Designing a minibinder against a bacterial Nudix hydrolase domain

A protein surface crowded with glutamates poses a chemical problem: carboxylates are well solvated, and a binder that covers them must repay the cost of displacing their water. The site considered here, on a bacterial Nudix hydrolase domain-containing protein, was such a surface, with a few nonpolar and basic side chains among the acids.

Target sequence: MSGHAQKPFGVSVLVFIKDDQDRFLMLKRTRAPNFNCWTPLGGKVEIDEGESPHDCAVREVFEEAGMTIGTNDLHLFGMISEKNYEGEKHWLMFLFECKKTIDFHPEVMEEGHFDFFSRAEIDDLPDEELPETDRQGLWASYDKYHTRFVALKADCDPKKKLEIIVEESF

Starting sequence of the 71-residue minibinder: MKSEVVREYEEKARALARGERVNLKALRERLAREASGEELEELKKVRREVVRALVEQGVDPQEANRRIRRA

Computed backbone of the complex, before any changes:
Amino acid sequence: MSGHAQKPFGVSVLVFIKDDQDRFLMLKRTRAPNFNCWTPLGGKVEIDEGESPHDCAVREVFEEAGMTIGTNDLHLFGMISEKNYEGEKHWLMFLFECKKTIDFHPEVMEEGHFDFFSRAEIDDLPDEELPETDRQGLWASYDKYHTRFVALKADCDPKKKLEIIVEESF
Amino acid sequence: MKSEVVREYEEKARALARGERVNLKALRERLAREASGEELEELKKVRREVVRALVEQGVDPQEANRRIRRA
């Protein structure tokens, strides 16, 4: 039997935003994926509107953090193809560094609450509060590639050992 | 089928768009506990609708966003 419909990807962005003390803006999530974890700010691309990942990042930063940026304030430093994340769906994720700093504490939202963490504090987070893929892949990729570019694929099936592979870097 | 908390939030958010004073803090806390991920995604669309409505009324976009976030 041939498949006539593509297996769906969710398409999303993550945006790494810092304050003037080199601390990262993180969101403590209230729902899957990544329930109860600190993650970078982000959201889903509006596929039905033809939204680009850059436009999505600008929109999500405004909507979630209340911060106004333009696409020229962003550097796309990576993409991750995630297979079977939490056993639920596939994700194509785009990773951005924001060149503007944030100088205020964003308000709490239904999606979670915000706080700021130094890079070292992120490493010290309990495993229950930092996604395995973020600890093993995302933050290492940020450290090495945030001014460059990396493409990753990850098999995130919870029934398997997490496998993360660098497909390309520049 | 929307949950009661989601319906309440939507009603109050739209009242804010009409210029009424609303308090969403307790509902926001309940949504964080009770709403599904799908429901939270739908509520993002409601917040965009409210911001758009306020901007069409002449409210500055940053202020409109602040109002729905802080209500």

Every structure, and every verdict on whether a mutation strengthened, weakened or maintained binding, was computed rather than measured. Each variant was made from the best design so far, called the parent sequence, and compared with it.

1. N65I, compared with the parent sequence, was predicted to reduce affinity. In binder helix 4, N65 had rested against target F62 and hydrogen-bonded to its backbone. An isoleucine side chain cannot form that bond, a plausible cause, although the variant could not be placed reliably on the target.

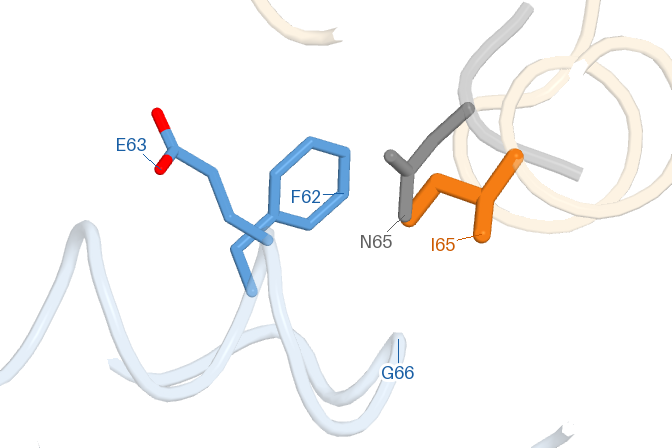
N65I beside target F62, E63 and G66, with the old side chain in gray, the new one in orange and target residues in blue. The close-ups each come from a single predicted structure, whose polar contacts are dashed; the description keeps to bonds found in a majority of the models.

2. The next mutation was R48K, and the result was a looser binder in the model. R48, in binder helix 3, had formed salt bridges with target E46 and E63, despite lying near target R59. The lysine variant's binding geometry was uncertain, but since the charge was retained, arginine's reach and broad guanidinium group probably mattered.

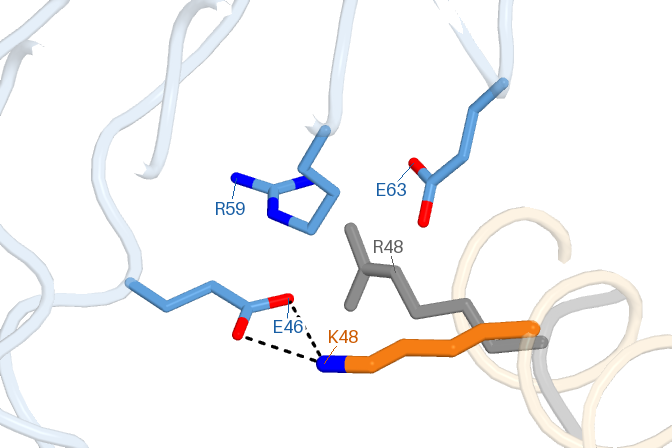
R48K with target E46, R59 and E63.

3. K44G rendered the binder less potent in its predicted binding. From helix 3, K44 had paired with target E64 and leaned on target E111. No dependable complex emerged with glycine, which removes that side chain and may also destabilize the helix.

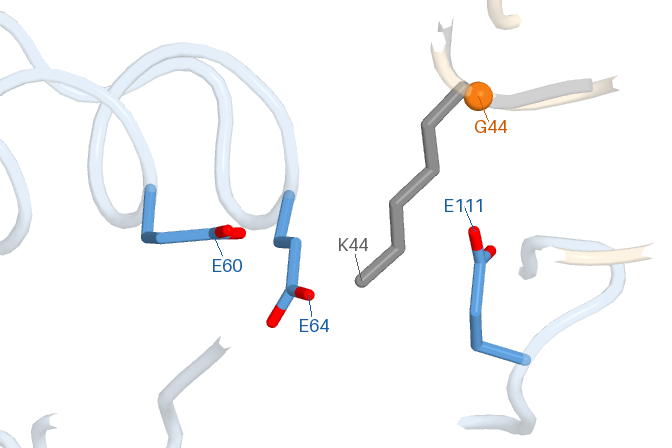
K44G, laid onto the parent's pose, with target E60, E64 and E111.

4. The R33K variant showed essentially unchanged computed binding. Both arginine and lysine at this helix 2 position only grazed target R31, so there was apparently little to gain or lose. The parent sequence was retained.

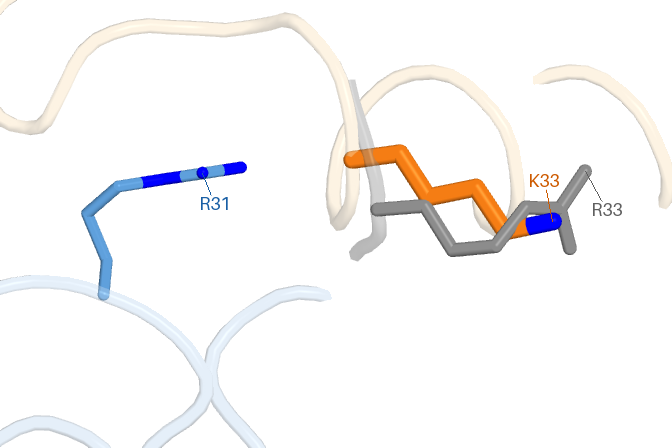
R33K near target R31.

5. A35E was predicted to preserve affinity, and was not adopted. A35, in a binder loop, had made a backbone hydrogen bond to target R31. Glutamate hardly engaged that arginine, despite their opposite charges, and the backbone bond passed to binder S36. Binder L40 gained contact with target E111, while binder L31 and R69 lost packing on target E110 and E64, respectively, perhaps an even exchange.

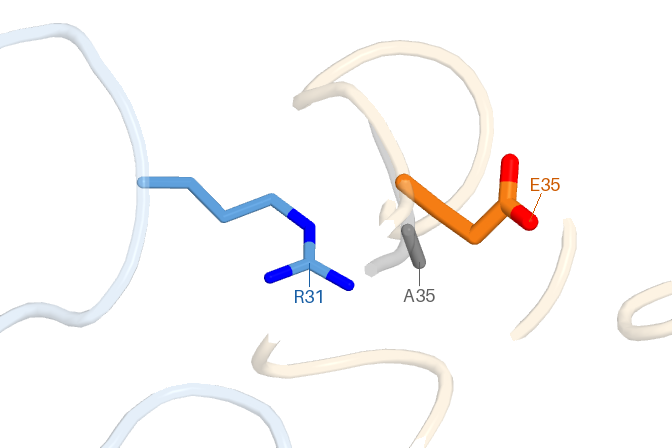
A35E near target R31.

6. Evaluating A35M gave a binder modelled as tighter than the parent sequence. Methionine kept the backbone hydrogen bond to target R31 and also packed against that residue. A flexible nonpolar chain can lie along arginine's methylene groups, which may explain the gain. Elsewhere, binder L40 met target E111 and binder R69 stopped packing on target E64, but both shifts had also accompanied A35E. A35M was carried forward.

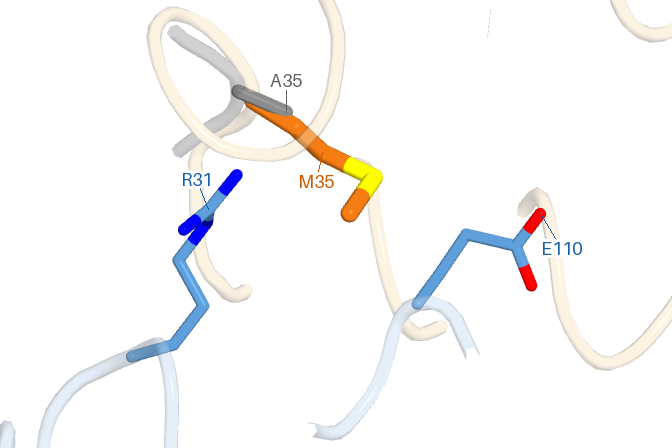
A35M with target R31 and E110.

7. R69H made the binder more potent in predicted binding. R69, in helix 4, had hydrogen-bonded to the backbone of target E63, E64 and E107 and touched target M109. Histidine kept the E63 bond and packed against E107 and M109. Binder R48, P61 and R66 gained packing on target E63, F62 and E107, respectively, while binder L40 left target E110 and binder R47 left target M109. The compact ring may have let helix 4 seat better, outweighing the lost bonds. R69H joined the parent sequence.

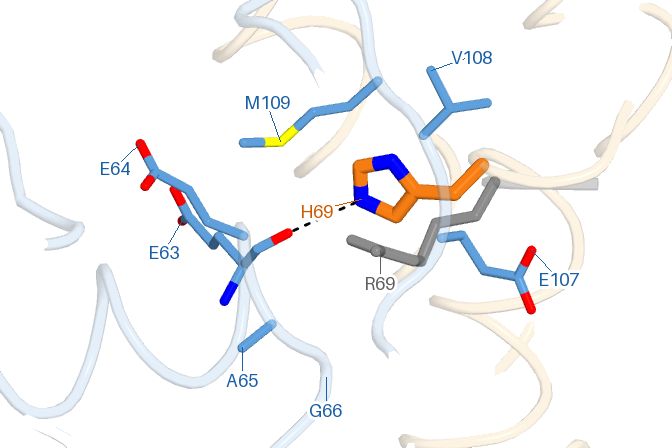
R69H among target E63, E64, E107 and M109.

8. The R28L variant showed greatly reduced computed binding. In helix 2, R28 had both lain against target E110 and formed a salt bridge with it. Leucine offers a carboxylate no polar partner, but without a trustworthy model of the complex, the size of the loss remained unexplained.

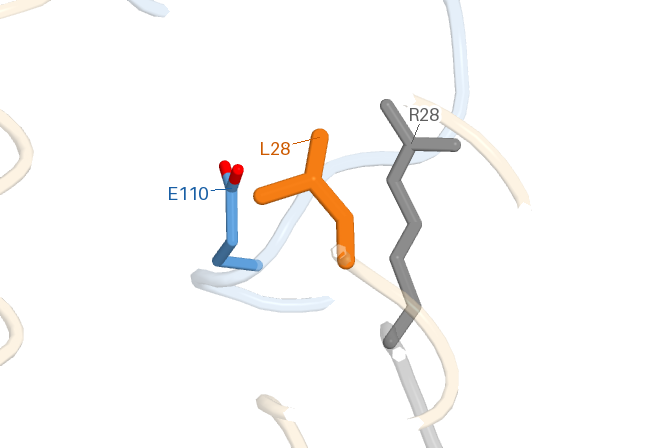
R28L beside target E110.

9. R28S, compared with the parent sequence, was predicted to lower affinity. The salt bridge and packing with target E110 gave way to a glancing contact, and binder L43 also lost touch with that glutamate. In this background, serine apparently did not replace what arginine had supplied.

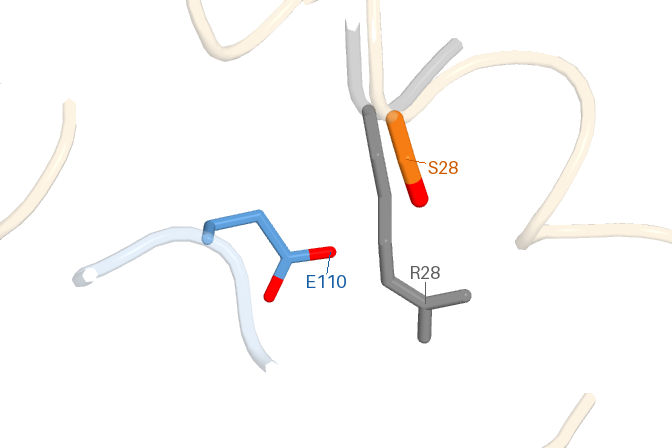
R28S beside target E110.

10. With Q62K under evaluation, the result was a binder expected to be looser. Q62, in binder helix 4, had hydrogen-bonded to the backbone of target G66, whereas lysine merely brushed target F62, G66 and F104. Added positive charge seemed of little use where it found no carboxylate, even on an acidic target.

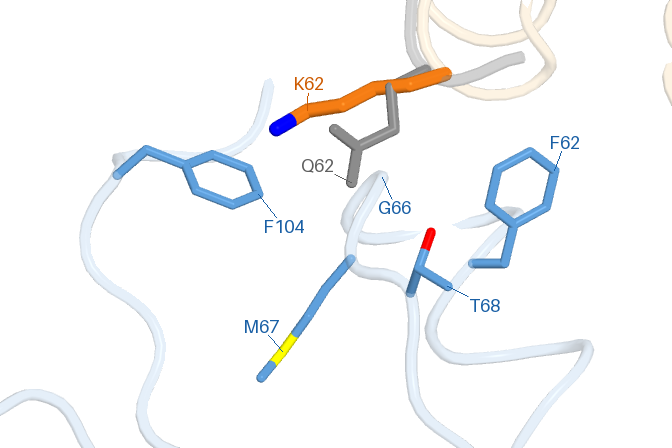
Q62K with target F62, G66, T68 and F104.

11. N65H rendered the binder more potent in the model. Like asparagine, histidine packed on target F62 and hydrogen-bonded to its backbone, but it extended both kinds of contact to target E63 and G66. Binder K44 lost a salt bridge to target E60, and binder R48 lost packing on target R59 and E63. Taken with N65I, this suggested that the exposed backbone rewarded bulk that could also donate hydrogen bonds. N65H was kept.

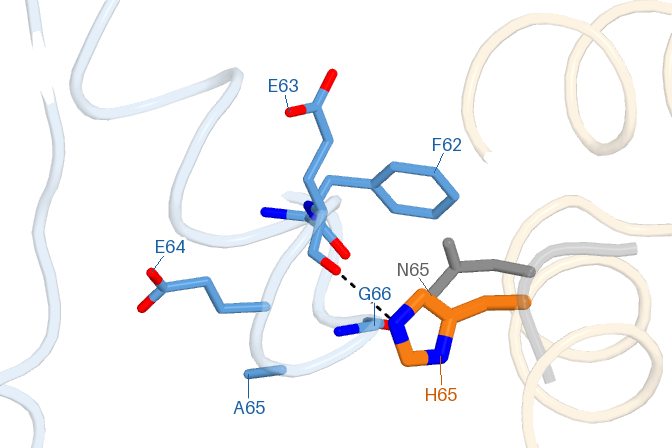
N65H alongside target residues F62 through G66.

12. The R70N variant showed weaker predicted binding. R70, in helix 4, had lain against target E107 and formed a salt bridge with it. Asparagine offered only a hydrogen bond, probably a poor substitute for the ion pair, and binder L31 also lost contact with target E110.

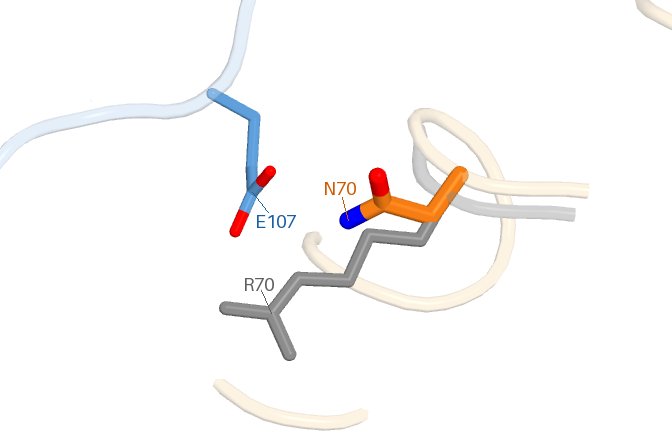
R70N beside target E107.

13. R28P was predicted to reduce affinity sharply. Arginine had packed against target E110 in this parent, while proline held no lasting contact. Its neighbors rearranged: binder L31 lost its hold on target R31 and E110, and binder M35 its packing on target R31, although binder A32, R33 and L40 found new contacts. Proline lacks the amide hydrogen that a helix uses, so it may have distorted helix 2.

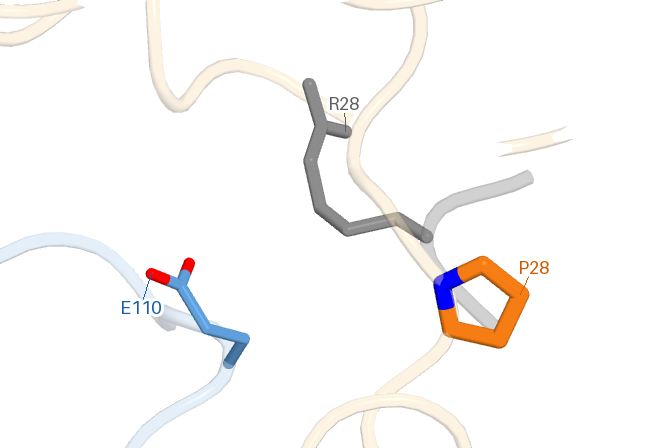
R28P with target E110.

14. The mutation examined next was P61W, and it gave a far looser binder by computation. P61, in binder helix 4, had nestled against target F62. The variant yielded no credible binding geometry, so it could only be inferred that tryptophan was too large for this spot.

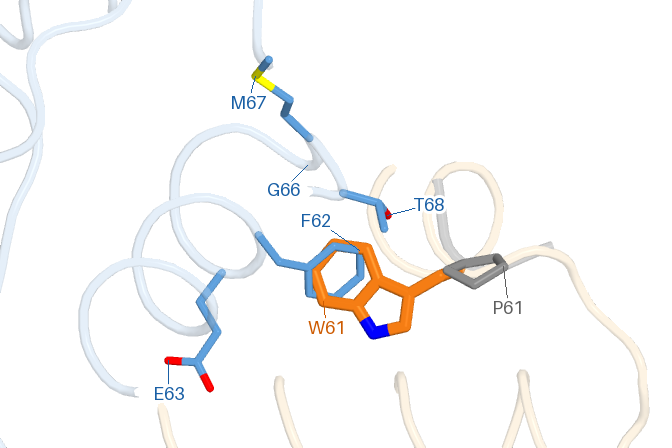
P61W, superimposed on the parent's pose, with target F62, E63, G66, M67 and T68.

15. R47M left the binder much less potent in predicted binding. From helix 3, R47 had formed salt bridges with target E110 and E111. Methionine scarcely reached E110, and binder L31 and L43 lost their packing there. New links from binder Y9 to target E110 and binder K44 to target E111 did not compensate. Length without charge appeared insufficient between these glutamates.

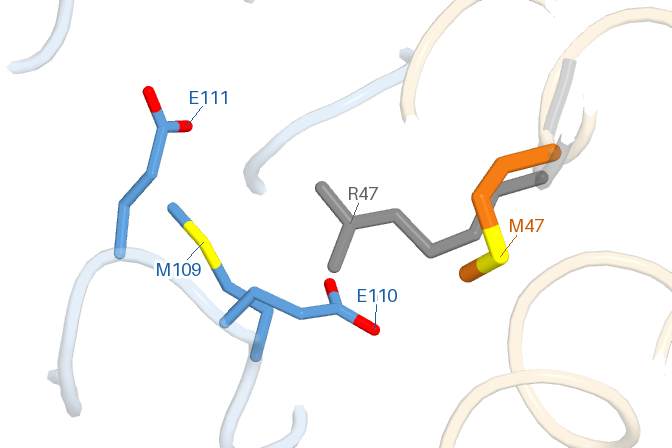
R47M with target M109, E110 and E111.

16. The I68L variant showed improved computed binding and became the parent sequence. Neither residue at this helix 4 position kept any regular contact with the target. Binder A32 gained packing on target E110, while hydrogen bonds from binder L31 to target R31 and binder H65 to target G66 disappeared, as did packing of binder K44 on target E111. These contacts did not explain the gain, which might have reflected packing within the binder.

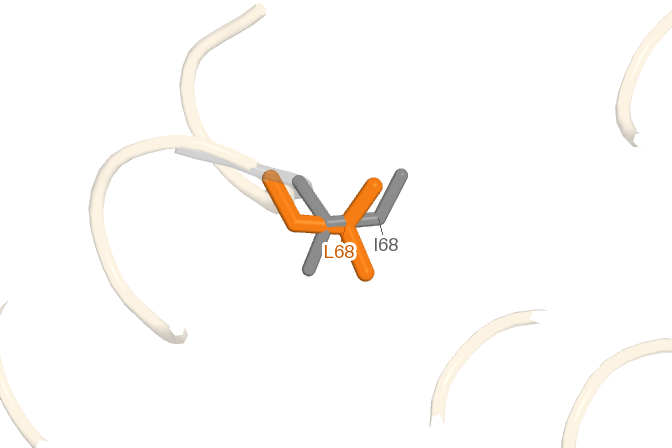
I68L, with no target residue near enough to be drawn.

17. R70G, relative to the parent sequence, was predicted to reduce affinity. Glycine surrendered the salt bridge and packing with target E107. Binder R28 also lost its salt bridge to target E110, and binder A32 and M35 lost packing, though binder H65 regained its bond to target G66. As with R70N, the likeliest lesson was that this position benefited from a long cation.

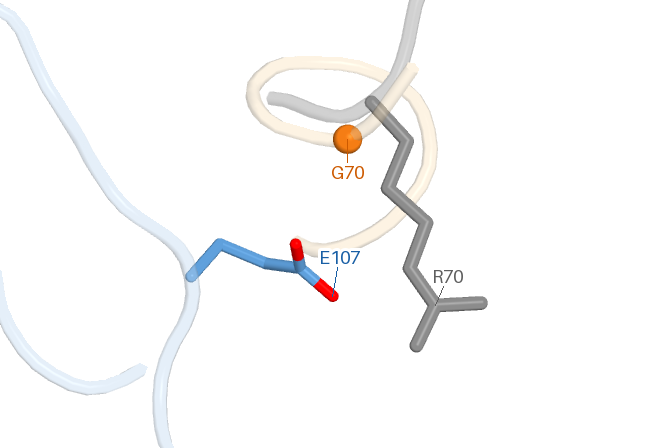
R70G beside target E107.

18. R28S was evaluated again, now with N65H and I68L present, and the resulting binder was modelled as about as tight as the parent sequence. Serine gave up the salt bridge, but this time hydrogen-bonded to target E110 and packed against it, while binder H69 lost contact with target M109. The cost of a mutation thus seemed to depend on its background. The parent sequence kept R28.

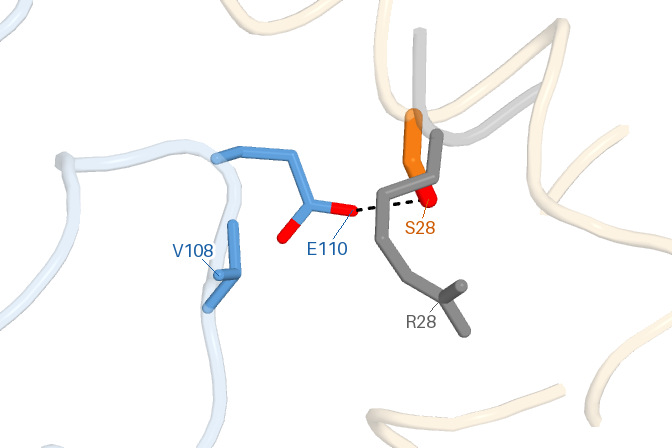
R28S with target V108 and E110.

The best design overall carried A35M, N65H, I68L and R69H, and was predicted to bind far better than the starting design, with a confidently modelled interface.

Final sequence: MKSEVVREYEEKARALARGERVNLKALRERLAREMSGEELEELKKVRREVVRALVEQGVDPQEAHRRLHRA

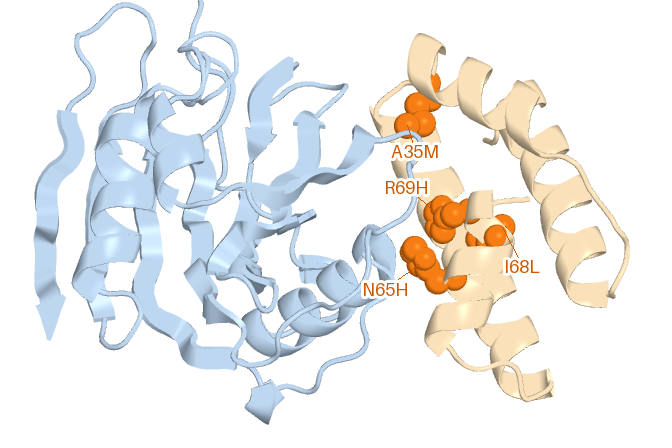
The whole final complex, with the target in pale blue, the binder in pale orange and the side chains that differ from the start as orange spheres.

The predictions favored arginines placed directly against the target's glutamates: binder R47 at target E110 and E111, binder R48 at target E46 and E63, and binder R70 at target E107. Binder position 28 did best with a polar partner for target E110, with serine matching arginine only in the later background. The models also favored histidine at binder position 65, against the backbone of target F62 and E63, and at position 69, against target E107 and M109. Methionine suited binder position 35 beside target R31, proline suited position 61 beside target F62, and leucine suited position 68, apparently indirectly.

The same predictions argued against neutralizing binder R47 or R70, shortening R48 to lysine, or putting glycine at 44. They also disfavored leucine or proline at binder position 28, tryptophan at 61, and trading hydrogen bonds to the target's backbone for an unpaired lysine at 62 or a nonpolar isoleucine at 65.